Client: The target is an archaeal domain named "Activator of Hsp90 ATPase homologue 1/2-like C-terminal domain-containing protein". The binder is an antibody Fv, one heavy-chain and one light-chain variable domain, numbered sequentially along each chain.
Target: MSKTFAIEQSYYFKSAPEKVFNALTEPKSLERWFLSKAKLVPKKGGSFSFDWIGGYHMTGNVKRFEPNKTVSFSWTDKLESGKVAKTLASFEVSGKGKGTLLRLHHTGFKDPEHFAECSSRWGYYLTNMKSVLDHRTDLRSKYDW
Starting design: VH: DVQLQESGPSLVKPSQTLSLTCSVTGDLFPLFRRSWIRKFPGNRLEYMGYVKITGSAYYNPSLKSRISITRDTSKNQYYLDLNSVTTEDTATYYCANYYGVYWGQGTLVTVSA VL: DIVLTQSPATLSVTPGNSVSLSCRASQSIDNYLHWYQQKSHESPRLLIKFATILQSGIPSRFSGSGSGTDFTLSINSVETEDFGMYFCQQPYIANLTFGGGTKLEIK

Folding the sequences together gives this model.
């Protein structure tokens, strides 16, 4: 019996691995697809401060950092009960054909509804990342969902 | 741009059900829990509840199970039903996202015989 | 439920002067406090989120401070468009609550 849930998603990008990795780790690039405002020190133990369109805000630290390969973020959410949920959002970047395979592994969910909501948000945002990097289109500003 | 708009009756009789619709355009639906808030005469605000992306809802306990907040994702709408209203339910009703960045214009609902 | 007590109930100020509005929580809510402005015939407008973070598009004369139980909204050099109601709100625990409000009016 598993005590936790994990999100696993994969996305193919036409862009090269270095460009995909930079979109996860450079504040200006994060603001193009994911955030409204980003601060990030791109190294193991580096701090971050993320603000989303819609008003959500998160701070945390980079837990793993391997240039052009891996980055992991501490992920902290306040649940409705008042409990703090601490999870780990990990991205792996690798070459695939002429492009890039991005894998998300987001682990440590103890609450099924928290897992479901977060999984849906990743699907939206990582699809937007693909749209921005491969098609120069930001879905956050252009399409009804 | 995200836009929210409340619609429904402006006058409801006591003991009836108050039913309101929030229509959302331009929104990033999976990102936002959808809330109902009301303002009473005298400038007092009450958070009524919200519906989540999963379809489940949270309700303010003071509304004692007479509240229902639901959604229809195909129409990008969500709904407030408040049963057994009294004159104490007279208020301006707002729809908003959970984090309070986007608000509708508000709709005044008067409960009167 | 978490009770948020705002003071003063009414604050009269001459434009150009600075003011501070207080919100006190009945228990610790860490930094989980939002500040809203509501002018007559308008919807609430988020000013400050998580006690200290200025919402995008809000003038820098607004600032928030505090944590735990005691929170302050400060307006440096009040302008005529700042008059209206100010509410604090806690998203700390699921029965979300608002303070009673402070009316900011021209002296």
């Amino acid at each position: 019996m598993s005590k936790t849930f994990a999100i696993e998603q994969s996305y193919y990008f036409k862009s090269a691995p270095e460009k995909v990795f930079n979109a996860l780790t450079e504040p200006k690039s994060l603001e193009r697809w994911f955030l409204s405002k980003a601060k990030l020190v791109p190294k193991k133990g580096g701090s971050f401060s993320f603000d989303w369109i819609g008003g959500y805000h998160m701070t945390g630290n980079v837990k793993r950092f391997e240039p052009n390969k891996t980055v992991s973020f501490s992920w902290t959410d306040k649940l409705e009960s008042g409990k703090v949920a601490k999870t780990l959002a990990s991205f792996e970047v690798s070459g695939k054909g002429k492009g890039t395979l991005l894998r998300l592994h987001h682990t440590g969910f103890k609450d099924p509804e928290h897992f479901a909501e977060c999984s849906s948000r990743w699907g939206y945002y990582l699809t937007n990342m693909k749209s921005v990097l491969d098609h120069r289109t930001d879905l956050r500003s252009k399409y009804d969902w | 741009d995200v836009q929210l708009q409340e619609s429904g009756p402006s006058l409801v009789k006591p003991s009836q059900t108050l039913s309101l619709t929030c229509s959302v355009t331009g929104d990033l639906f999976p990102l936002f829990r959808r809330s109902w808030i009301r303002k009473f005469p005298g400038n007092r605000l009450e958070y009524m509840g919200y519906v989540k992306i999963t379809g489940s809802a949270y309700y303010n306990p003071s509304l004692k199970s007479r509240i229902s907040i639901t959604r229809d994702t195909s129409k990008n709408q969500y709904y407030l039903d408040l049963n057994s209203v009294t004159t104490e339910d007279t208020a301006t009703y707002y729809c908003a996202n959970y984090y309070g960045v986007y608000w509708g214009q508000g709709t005044l609902v008067t409960v009167s015989a | 439920d978490i009770v948020l007590t705002q003071s003063p109930a009414t604050l009269s100020v001459t434009p150009g002067n600075s003011v501070s509005l207080s919100c006190r929580a009945s228990q610790s809510i860490d930094n989980y406090l939002h500040w809203y402005q509501q002018k007559s015939h308008e919807s609430p407008r988020l000013l400050i989120k998580f006690a200290t973070i200025l919402q995008s598009g809000i003038p820098s004369r607004f600032s928030g401070s505090g944590s735990g139980t005691d929170f302050t909204l400060s307006i440096n050099s009040v302008e005529t468009e700042d008059f209206g109601m100010y509410f604090c709100q806690q998203p700390y625990i699921a029965n979300l609550t608002f303070g009673g409000g402070t009316k900011l009016e021209i002296k």
Which surface does the starting design face?

Consultant: It faces a mixed surface. Target strands and loops supply Asp51 to His57 and Lys78 to Gly82, while nearby helices supply Glu113, Glu117, Arg121, Tyr124 and Tyr125. The heavy chain covers the acidic patch of Glu80, Glu113 and Glu117 and reaches the helix tyrosines. The light chain sits over Lys78, His57 and Gly82. Each effect discussed here rests on how a structure prediction model rates the interface, so poses and outcomes alike are computed, not measured.

Client: Take the first variant, light-chain I93L. Ile93 is in CDR-L3, against target Ser81 and Gly82. What does the mutation do?

Consultant: Predicted binding is essentially unchanged, so the starting design remains the current lead. Leu93 makes only slight contact with Lys78, Glu80, Ser81 and Gly82, while the backbone of neighbouring Tyr92 gains a hydrogen bond to Lys78. Both side chains are greasy and similar in size, which probably explains the small effect.

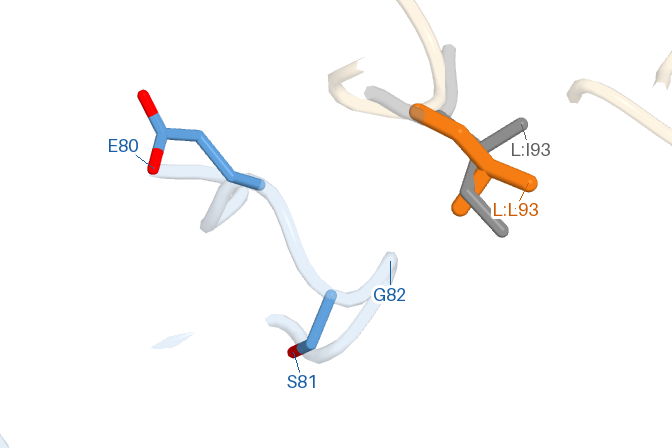
Light-chain I93L beside target Glu80, Ser81 and Gly82, with the old side chain gray, the new one orange and the target's residues blue. Each close-up shows one of several predicted models, with close polar atoms joined by dashes; the text counts only contacts that most of the models share.

Client: Now heavy-chain F29D + T54D on the starting design. Phe29, in CDR-H1, has no lasting target contact; Thr54, in CDR-H2, hydrogen-bonds to Glu113.

Consultant: This variant is expected to be a weaker binder, and neither mutation is kept. Asp29 does find Tyr124 and a hydrogen bond to Tyr125, but Asp54 loses Glu113 altogether. Arg33 also loses its salt bridge with Glu117, and Tyr50 its packing on Glu80. Like charge between Asp54 and Glu113 is a plausible reason for that lost contact, though the pair can't show which mutation costs more.

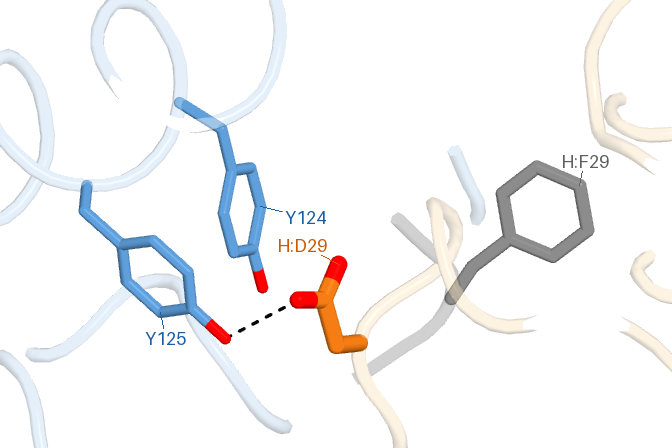
Heavy-chain F29D near target Tyr124 and Tyr125, with the old binder laid onto the new pose.

Client: Heavy-chain Y50S comes next. Tyr50, in CDR-H2, packs on target Glu80 and hydrogen-bonds to it. What if that ring goes?

Consultant: Predicted binding is about the same, and the lead stays as it is. Ser50 reaches nothing steadily, and Leu31 and Arg33 also lose contacts on the helix. In exchange, Lys52 forms a salt bridge with Glu117, Phe29 packs on Trp145 and Tyr102 packs on Ile53. The new contacts may offset the lost ones.

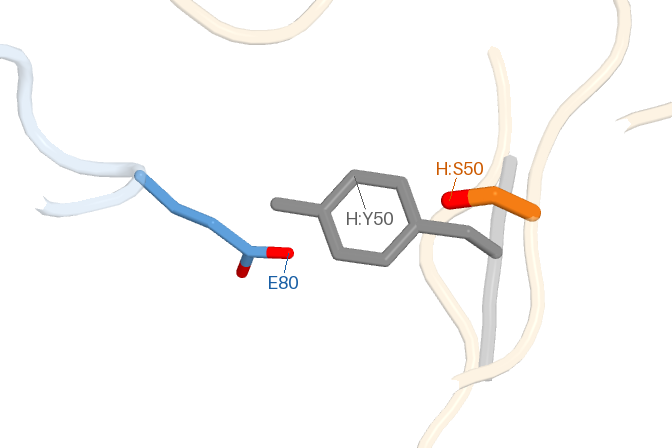
Heavy-chain Y50S at target Glu80.

Client: Consider heavy-chain Y99N + light-chain Y92G, still on the starting design. Tyr99, in CDR-H3, packs on Gly55 and Tyr56; Tyr92, in CDR-L3, packs on Lys78.

Consultant: Predicted binding is far weaker, so both tyrosines stay. The modelled complex is too uncertain for any new contacts to be read. Two aromatic side chains disappear at once, and the lost packing surface is a likely factor, but the pair can't say which tyrosine matters more.

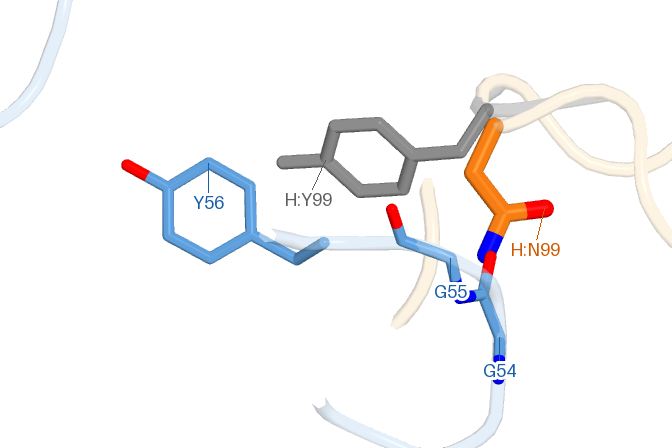
Heavy-chain Y99N near target Gly54, Gly55 and Tyr56, with the variant laid onto the earlier design's pose.

Client: Light-chain Y32R changes a CDR-L1 residue that packs on target Lys78. How does arginine fare there?

Consultant: It is expected to be a much weaker binder, and the lead keeps Tyr32. No trustworthy docked arrangement emerges, so the arginine's contacts can't be described. The likely problem is charge: arginine and Lys78 are both positive.

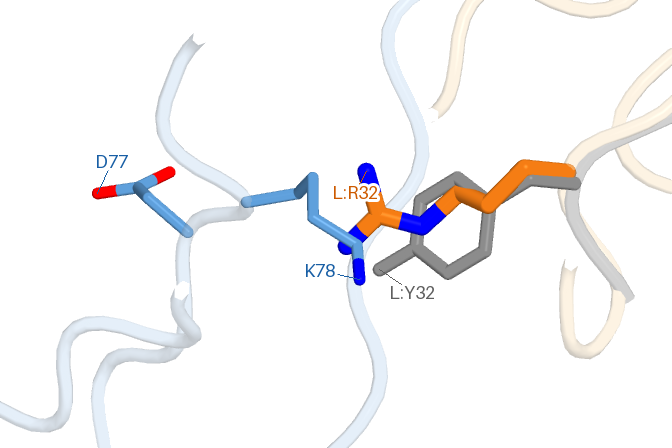
Light-chain Y32R near target Asp77 and Lys78, with the variant laid onto the earlier design's pose.

Client: And light-chain Y32S at the same place, which is small and polar with no charge?

Consultant: This too is predicted to bind far less well, and it is dropped. Ser32 makes a hydrogen bond to Lys78, and heavy-chain Phe29 gains packing on Trp145, yet neither rescues the variant. Repulsion can't be the explanation here; serine lacks the broad aromatic surface that tyrosine lays against Lys78, and that loss would hurt the arginine variant as well.

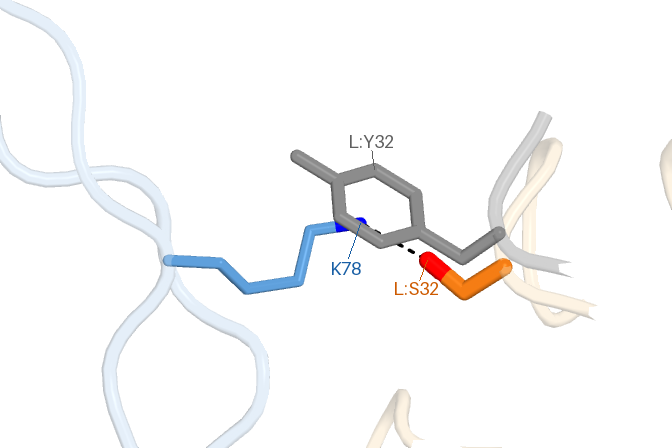
Light-chain Y32S at target Lys78.

Client: Next, heavy-chain N97R + light-chain F50N. Asn97, in CDR-H3, hydrogen-bonds to the backbone of target Gly54, and Phe50, in CDR-L2, packs on His57.

Consultant: Predicted binding is sharply reduced, and the starting design is still the current lead. The model gives no dependable placement, so what replaces the old contacts is unknown. One mutation puts a long charged side chain where a compact polar one sits, and the other removes an aromatic ring. Either could be responsible.

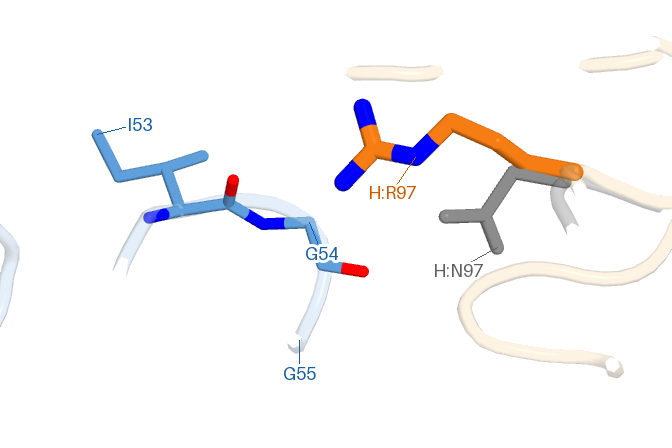
Heavy-chain N97R near target Ile53, Gly54 and Gly55, with the variant laid onto the earlier design's pose.

Client: Heavy-chain R33W replaces a CDR-H1 arginine that forms salt bridges with target Glu80 and Glu117, but also lies close to the like-charged Arg121.

Consultant: The variant is expected to be a stronger binder and becomes the current lead. Trp33 packs on both glutamates and hydrogen-bonds to Glu117. The whole pose shifts too: Leu28 gains a backbone pairing with Asp144 and Phe29 packs on Arg140 and Ser141, while Leu31 leaves Arg121 and Tyr124. A broad ring that can still hydrogen-bond may suit this spot, but the shift makes it hard to credit the local contact alone.

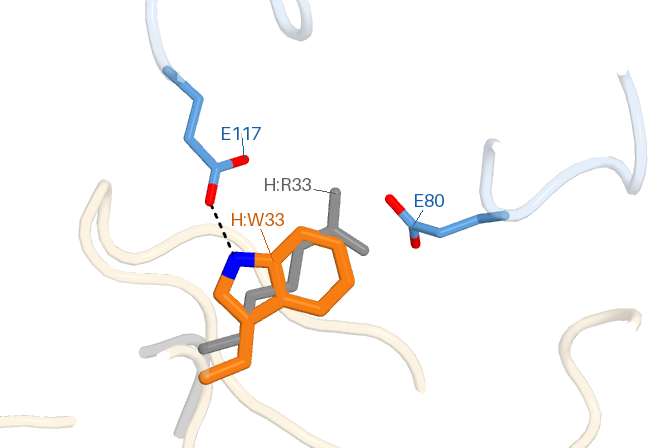
Heavy-chain R33W at target Glu80 and Glu117.

Client: With Trp33 carried forward, heavy-chain I53R is next. Ile53, in CDR-H2, now packs on target Trp145.

Consultant: Predicted binding barely differs, so the lead keeps Ile53 for now. Arg53 still packs on Trp145 and adds a hydrogen bond to Ser120. Elsewhere, Phe32 gains packing on Gly54, but light-chain Ala94 loses its backbone hydrogen bond with Glu80. That loss may cancel the gains.

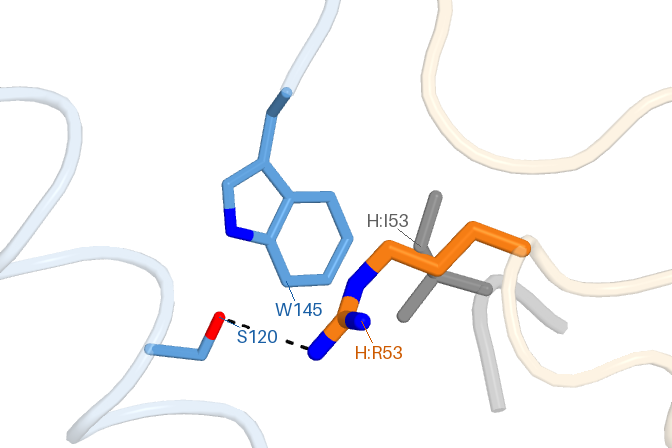
Heavy-chain I53R near target Ser120 and Trp145.

Client: The light chain has an isoleucine 53 as well, in CDR-L2, packed on target His57. What does light-chain I53D do to the same lead?

Consultant: It makes for a weaker predicted binder, and the mutation is not kept. Asp53 has no lasting contact with the target, and heavy-chain Val101 also stops packing on Gly54. The short, charged side chain probably can't replace isoleucine's greasy surface against His57.

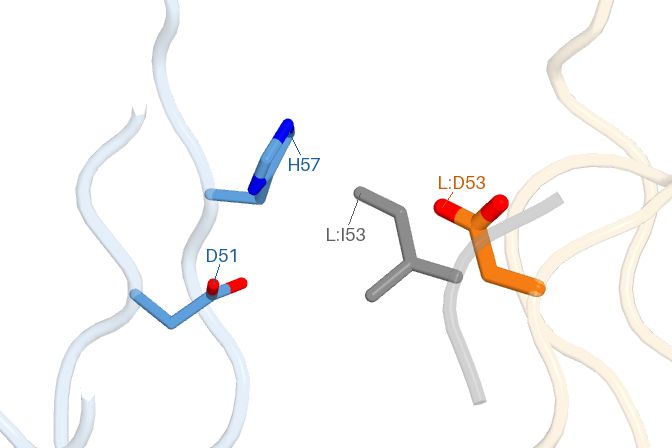
Light-chain I53D near target Asp51 and His57.

Client: Now heavy-chain I53R returns, paired with light-chain I93T: I53R + I93T. Ile93 still packs on target Ser81 and Gly82.

Consultant: Predicted binding is improved, and both mutations enter the current lead. Arg53 again packs on Trp145 and hydrogen-bonds to Ser120. Thr93 makes only light contact with Glu80, Ser81 and Gly82, but neighbouring Ala94 now packs on Glu80. Since I53R alone changes little, the gain seems to need Thr93 or the combination; I93T is not tested alone, so the two can't be separated.

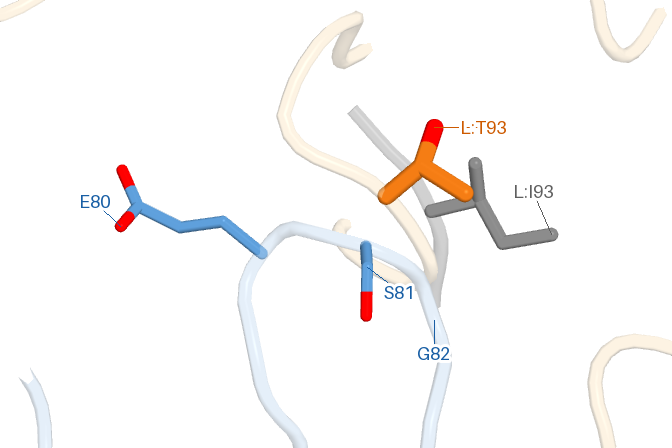
Light-chain I93T near target Glu80, Ser81 and Gly82.

Client: On that lead, try heavy-chain F29I + light-chain T93S. Phe29 packs on target Ile53, Arg140 and Ser141; Thr93 touches its neighbours lightly.

Consultant: The prediction is about level, so Phe29 and Thr93 stay. Ile29 holds on to Ile53 but gives up Arg140 and Ser141, and heavy-chain Arg71 loses its salt bridge with Asp144. Ser93 still makes slight contact, with Lys78 and Glu80. The contacts show losses without explaining why the variant holds level.

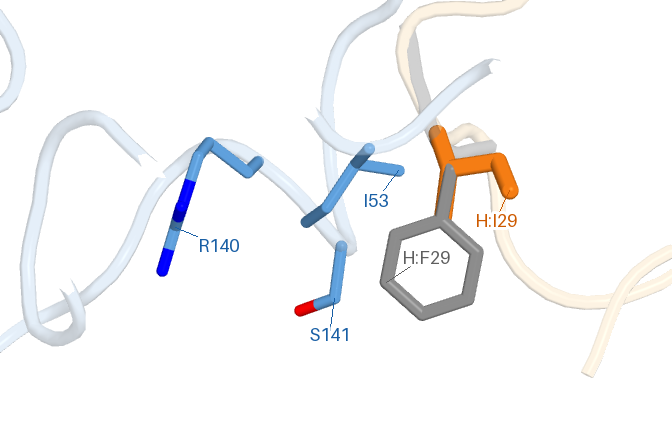
Heavy-chain F29I near target Ile53, Arg140 and Ser141.

Client: Heavy-chain Y58P + Y102G touches the edge of the interface. Tyr58, in CDR-H2, has no steady contact, and Tyr102, in CDR-H3, only brushes target Ile53 and Gly54.

Consultant: Predicted binding drops severely, and the lead is unchanged. The docked position can't be modelled with confidence. Contacts this sparse don't explain so large a loss. Proline restricts a backbone and glycine loosens one, so altered loop shape is a possible cause, but the two mutations aren't separated.

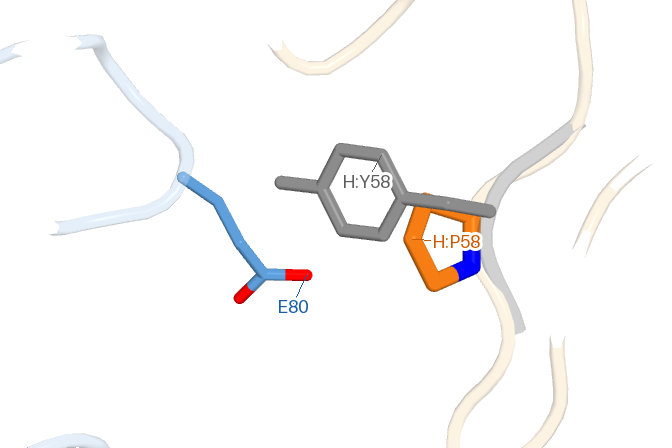
Heavy-chain Y58P near target Glu80, with the variant laid onto the earlier design's pose.

Client: Light-chain Y32W + P91L goes back to position 32, where Tyr32 packs on target Lys78. Pro91, in CDR-L3, has no steady contact.

Consultant: This is expected to be a stronger binder, and both mutations join the current lead. Trp32 keeps the packing on Lys78, and Leu91 adds a hydrogen bond from its backbone to the same lysine. Proline has no backbone NH to offer, which may matter here. How much each mutation contributes is unresolved.

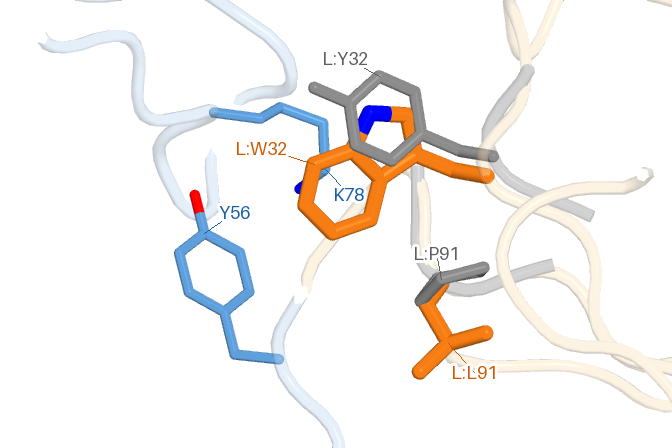
Light-chain Y32W + P91L near target Tyr56 and Lys78.

Client: On the updated lead, what about heavy-chain L31Y + light-chain L91V? Leu31, in CDR-H1, makes a backbone hydrogen bond to target Asp144; Leu91 makes one to Lys78.

Consultant: The variant is expected to be far weaker, so both leucines remain. Tyr31 packs on Arg121 and Trp145 and hydrogen-bonds to Arg121, but the Asp144 bond goes. Nearby, Leu28 loses its backbone pairing with Ser141, Pro30 its packing on Arg140 and Phe32 its packing on Arg121. Val91 keeps its bond to Lys78. The bulkier tyrosine may disturb its own loop, though the contacts don't fully account for the size of the drop.

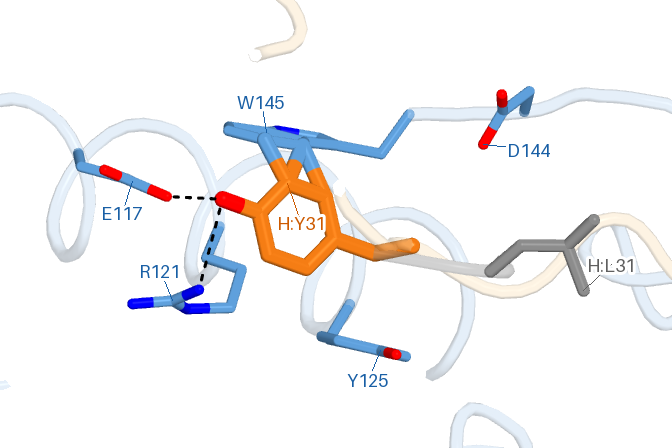
Heavy-chain L31Y near target Glu117, Arg121, Tyr125, Asp144 and Trp145, with the old binder laid onto the new pose.

Client: Heavy-chain R53M revisits CDR-H2, where Arg53 now packs on target Trp145. Does the charge matter?

Consultant: Apparently not much: predicted binding is unchanged, and the lead keeps Arg53. Met53 packs on Trp145 just as the arginine does. Both side chains are long enough to cover the ring, which likely matters more here than charge.

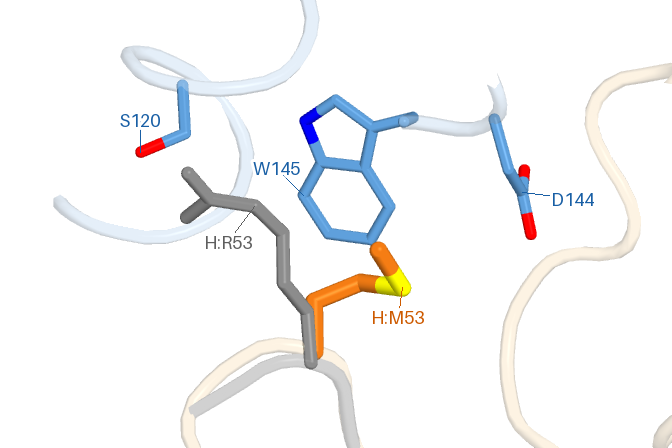
Heavy-chain R53M near target Ser120, Asp144 and Trp145.

Client: Then light-chain Y92S + A94F, both in CDR-L3. Tyr92 packs on target Lys78 and Gly82 and bonds to the backbone of Gly82; Ala94 pairs with Glu80 through its backbone and packs on it.

Consultant: Predicted binding is reduced, and neither mutation is kept. Ser92 retains only the backbone hydrogen bond to Lys78. Phe94 packs on Leu79 and Glu80 but loses the backbone pairing. Heavy-chain Trp33 and Tyr50 also lose packing on the glutamates, although Phe32 gains some on Trp52, Gly54 and Tyr56. Lost tyrosine surface and added bulk at 94 may both contribute.

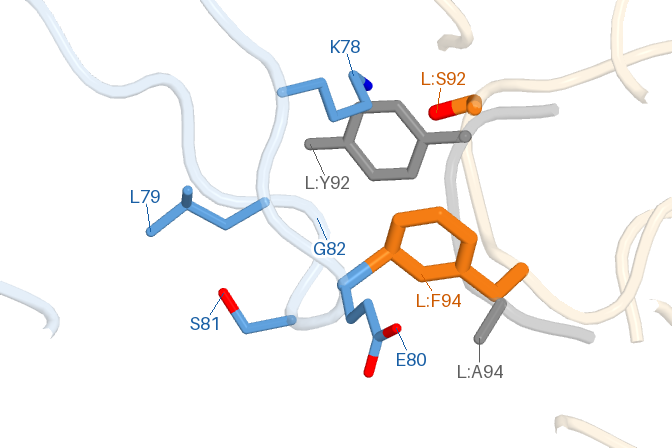
Light-chain Y92S + A94F near target Lys78, Leu79, Glu80, Ser81 and Gly82.

Client: So which design finishes best, and how does it differ from the start?

Consultant: The best is the current lead, with heavy-chain R33W + I53R and light-chain Y32W + P91L + I93T. It is predicted to bind far better than the starting design, and its modelled interface is confident, though real binding remains unknown.
Final design: VH: DVQLQESGPSLVKPSQTLSLTCSVTGDLFPLFWRSWIRKFPGNRLEYMGYVKRTGSAYYNPSLKSRISITRDTSKNQYYLDLNSVTTEDTATYYCANYYGVYWGQGTLVTVSA VL: DIVLTQSPATLSVTPGNSVSLSCRASQSIDNWLHWYQQKSHESPRLLIKFATILQSGIPSRFSGSGSGTDFTLSINSVETEDFGMYFCQQLYTANLTFGGGTKLEIK

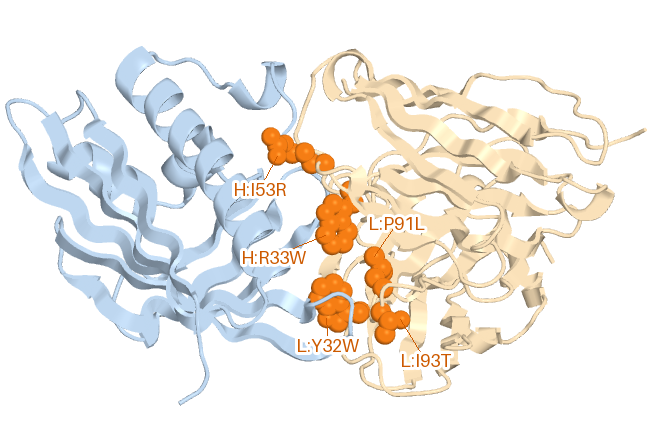
The whole final complex, with the target pale blue, the binder pale orange and the side chains that differ from the start shown as orange spheres.

Client: What, then, does this target want from a binder?

Consultant: The predictions favor an aromatic side chain at light-chain 32, over Lys78. Arginine and serine there both fare far worse than tyrosine, and tryptophan appears in an improved pair. At heavy-chain 33, beside Glu80 and Glu117, tryptophan is favored over arginine. Light-chain 53 favors a greasy residue against His57, not aspartate.

Other positions give less certain lessons, because their mutations come in pairs. Keeping heavy-chain Tyr99 and Asn97 and light-chain Phe50 and Tyr92 looks prudent, as does keeping heavy-chain Leu31, Tyr58 and Tyr102 and light-chain Ala94. Leu91 arrives with Trp32, so its own value is unproven.

Some positions are forgiving. Heavy-chain 53 accepts isoleucine, arginine or methionine over Trp145 with little change, and heavy-chain 50 tolerates serine, at least in the starting design. Light-chain 93 makes only modest contacts: leucine alone changes little, and threonine's benefit is seen only alongside Arg53.

What to avoid is positive charge over Lys78, loss of aromatic surface there and, more tentatively, new acid beside Glu113. A new hydrogen bond is no guarantee either: Ser32 gains one to Lys78, and its predicted binding still falls sharply.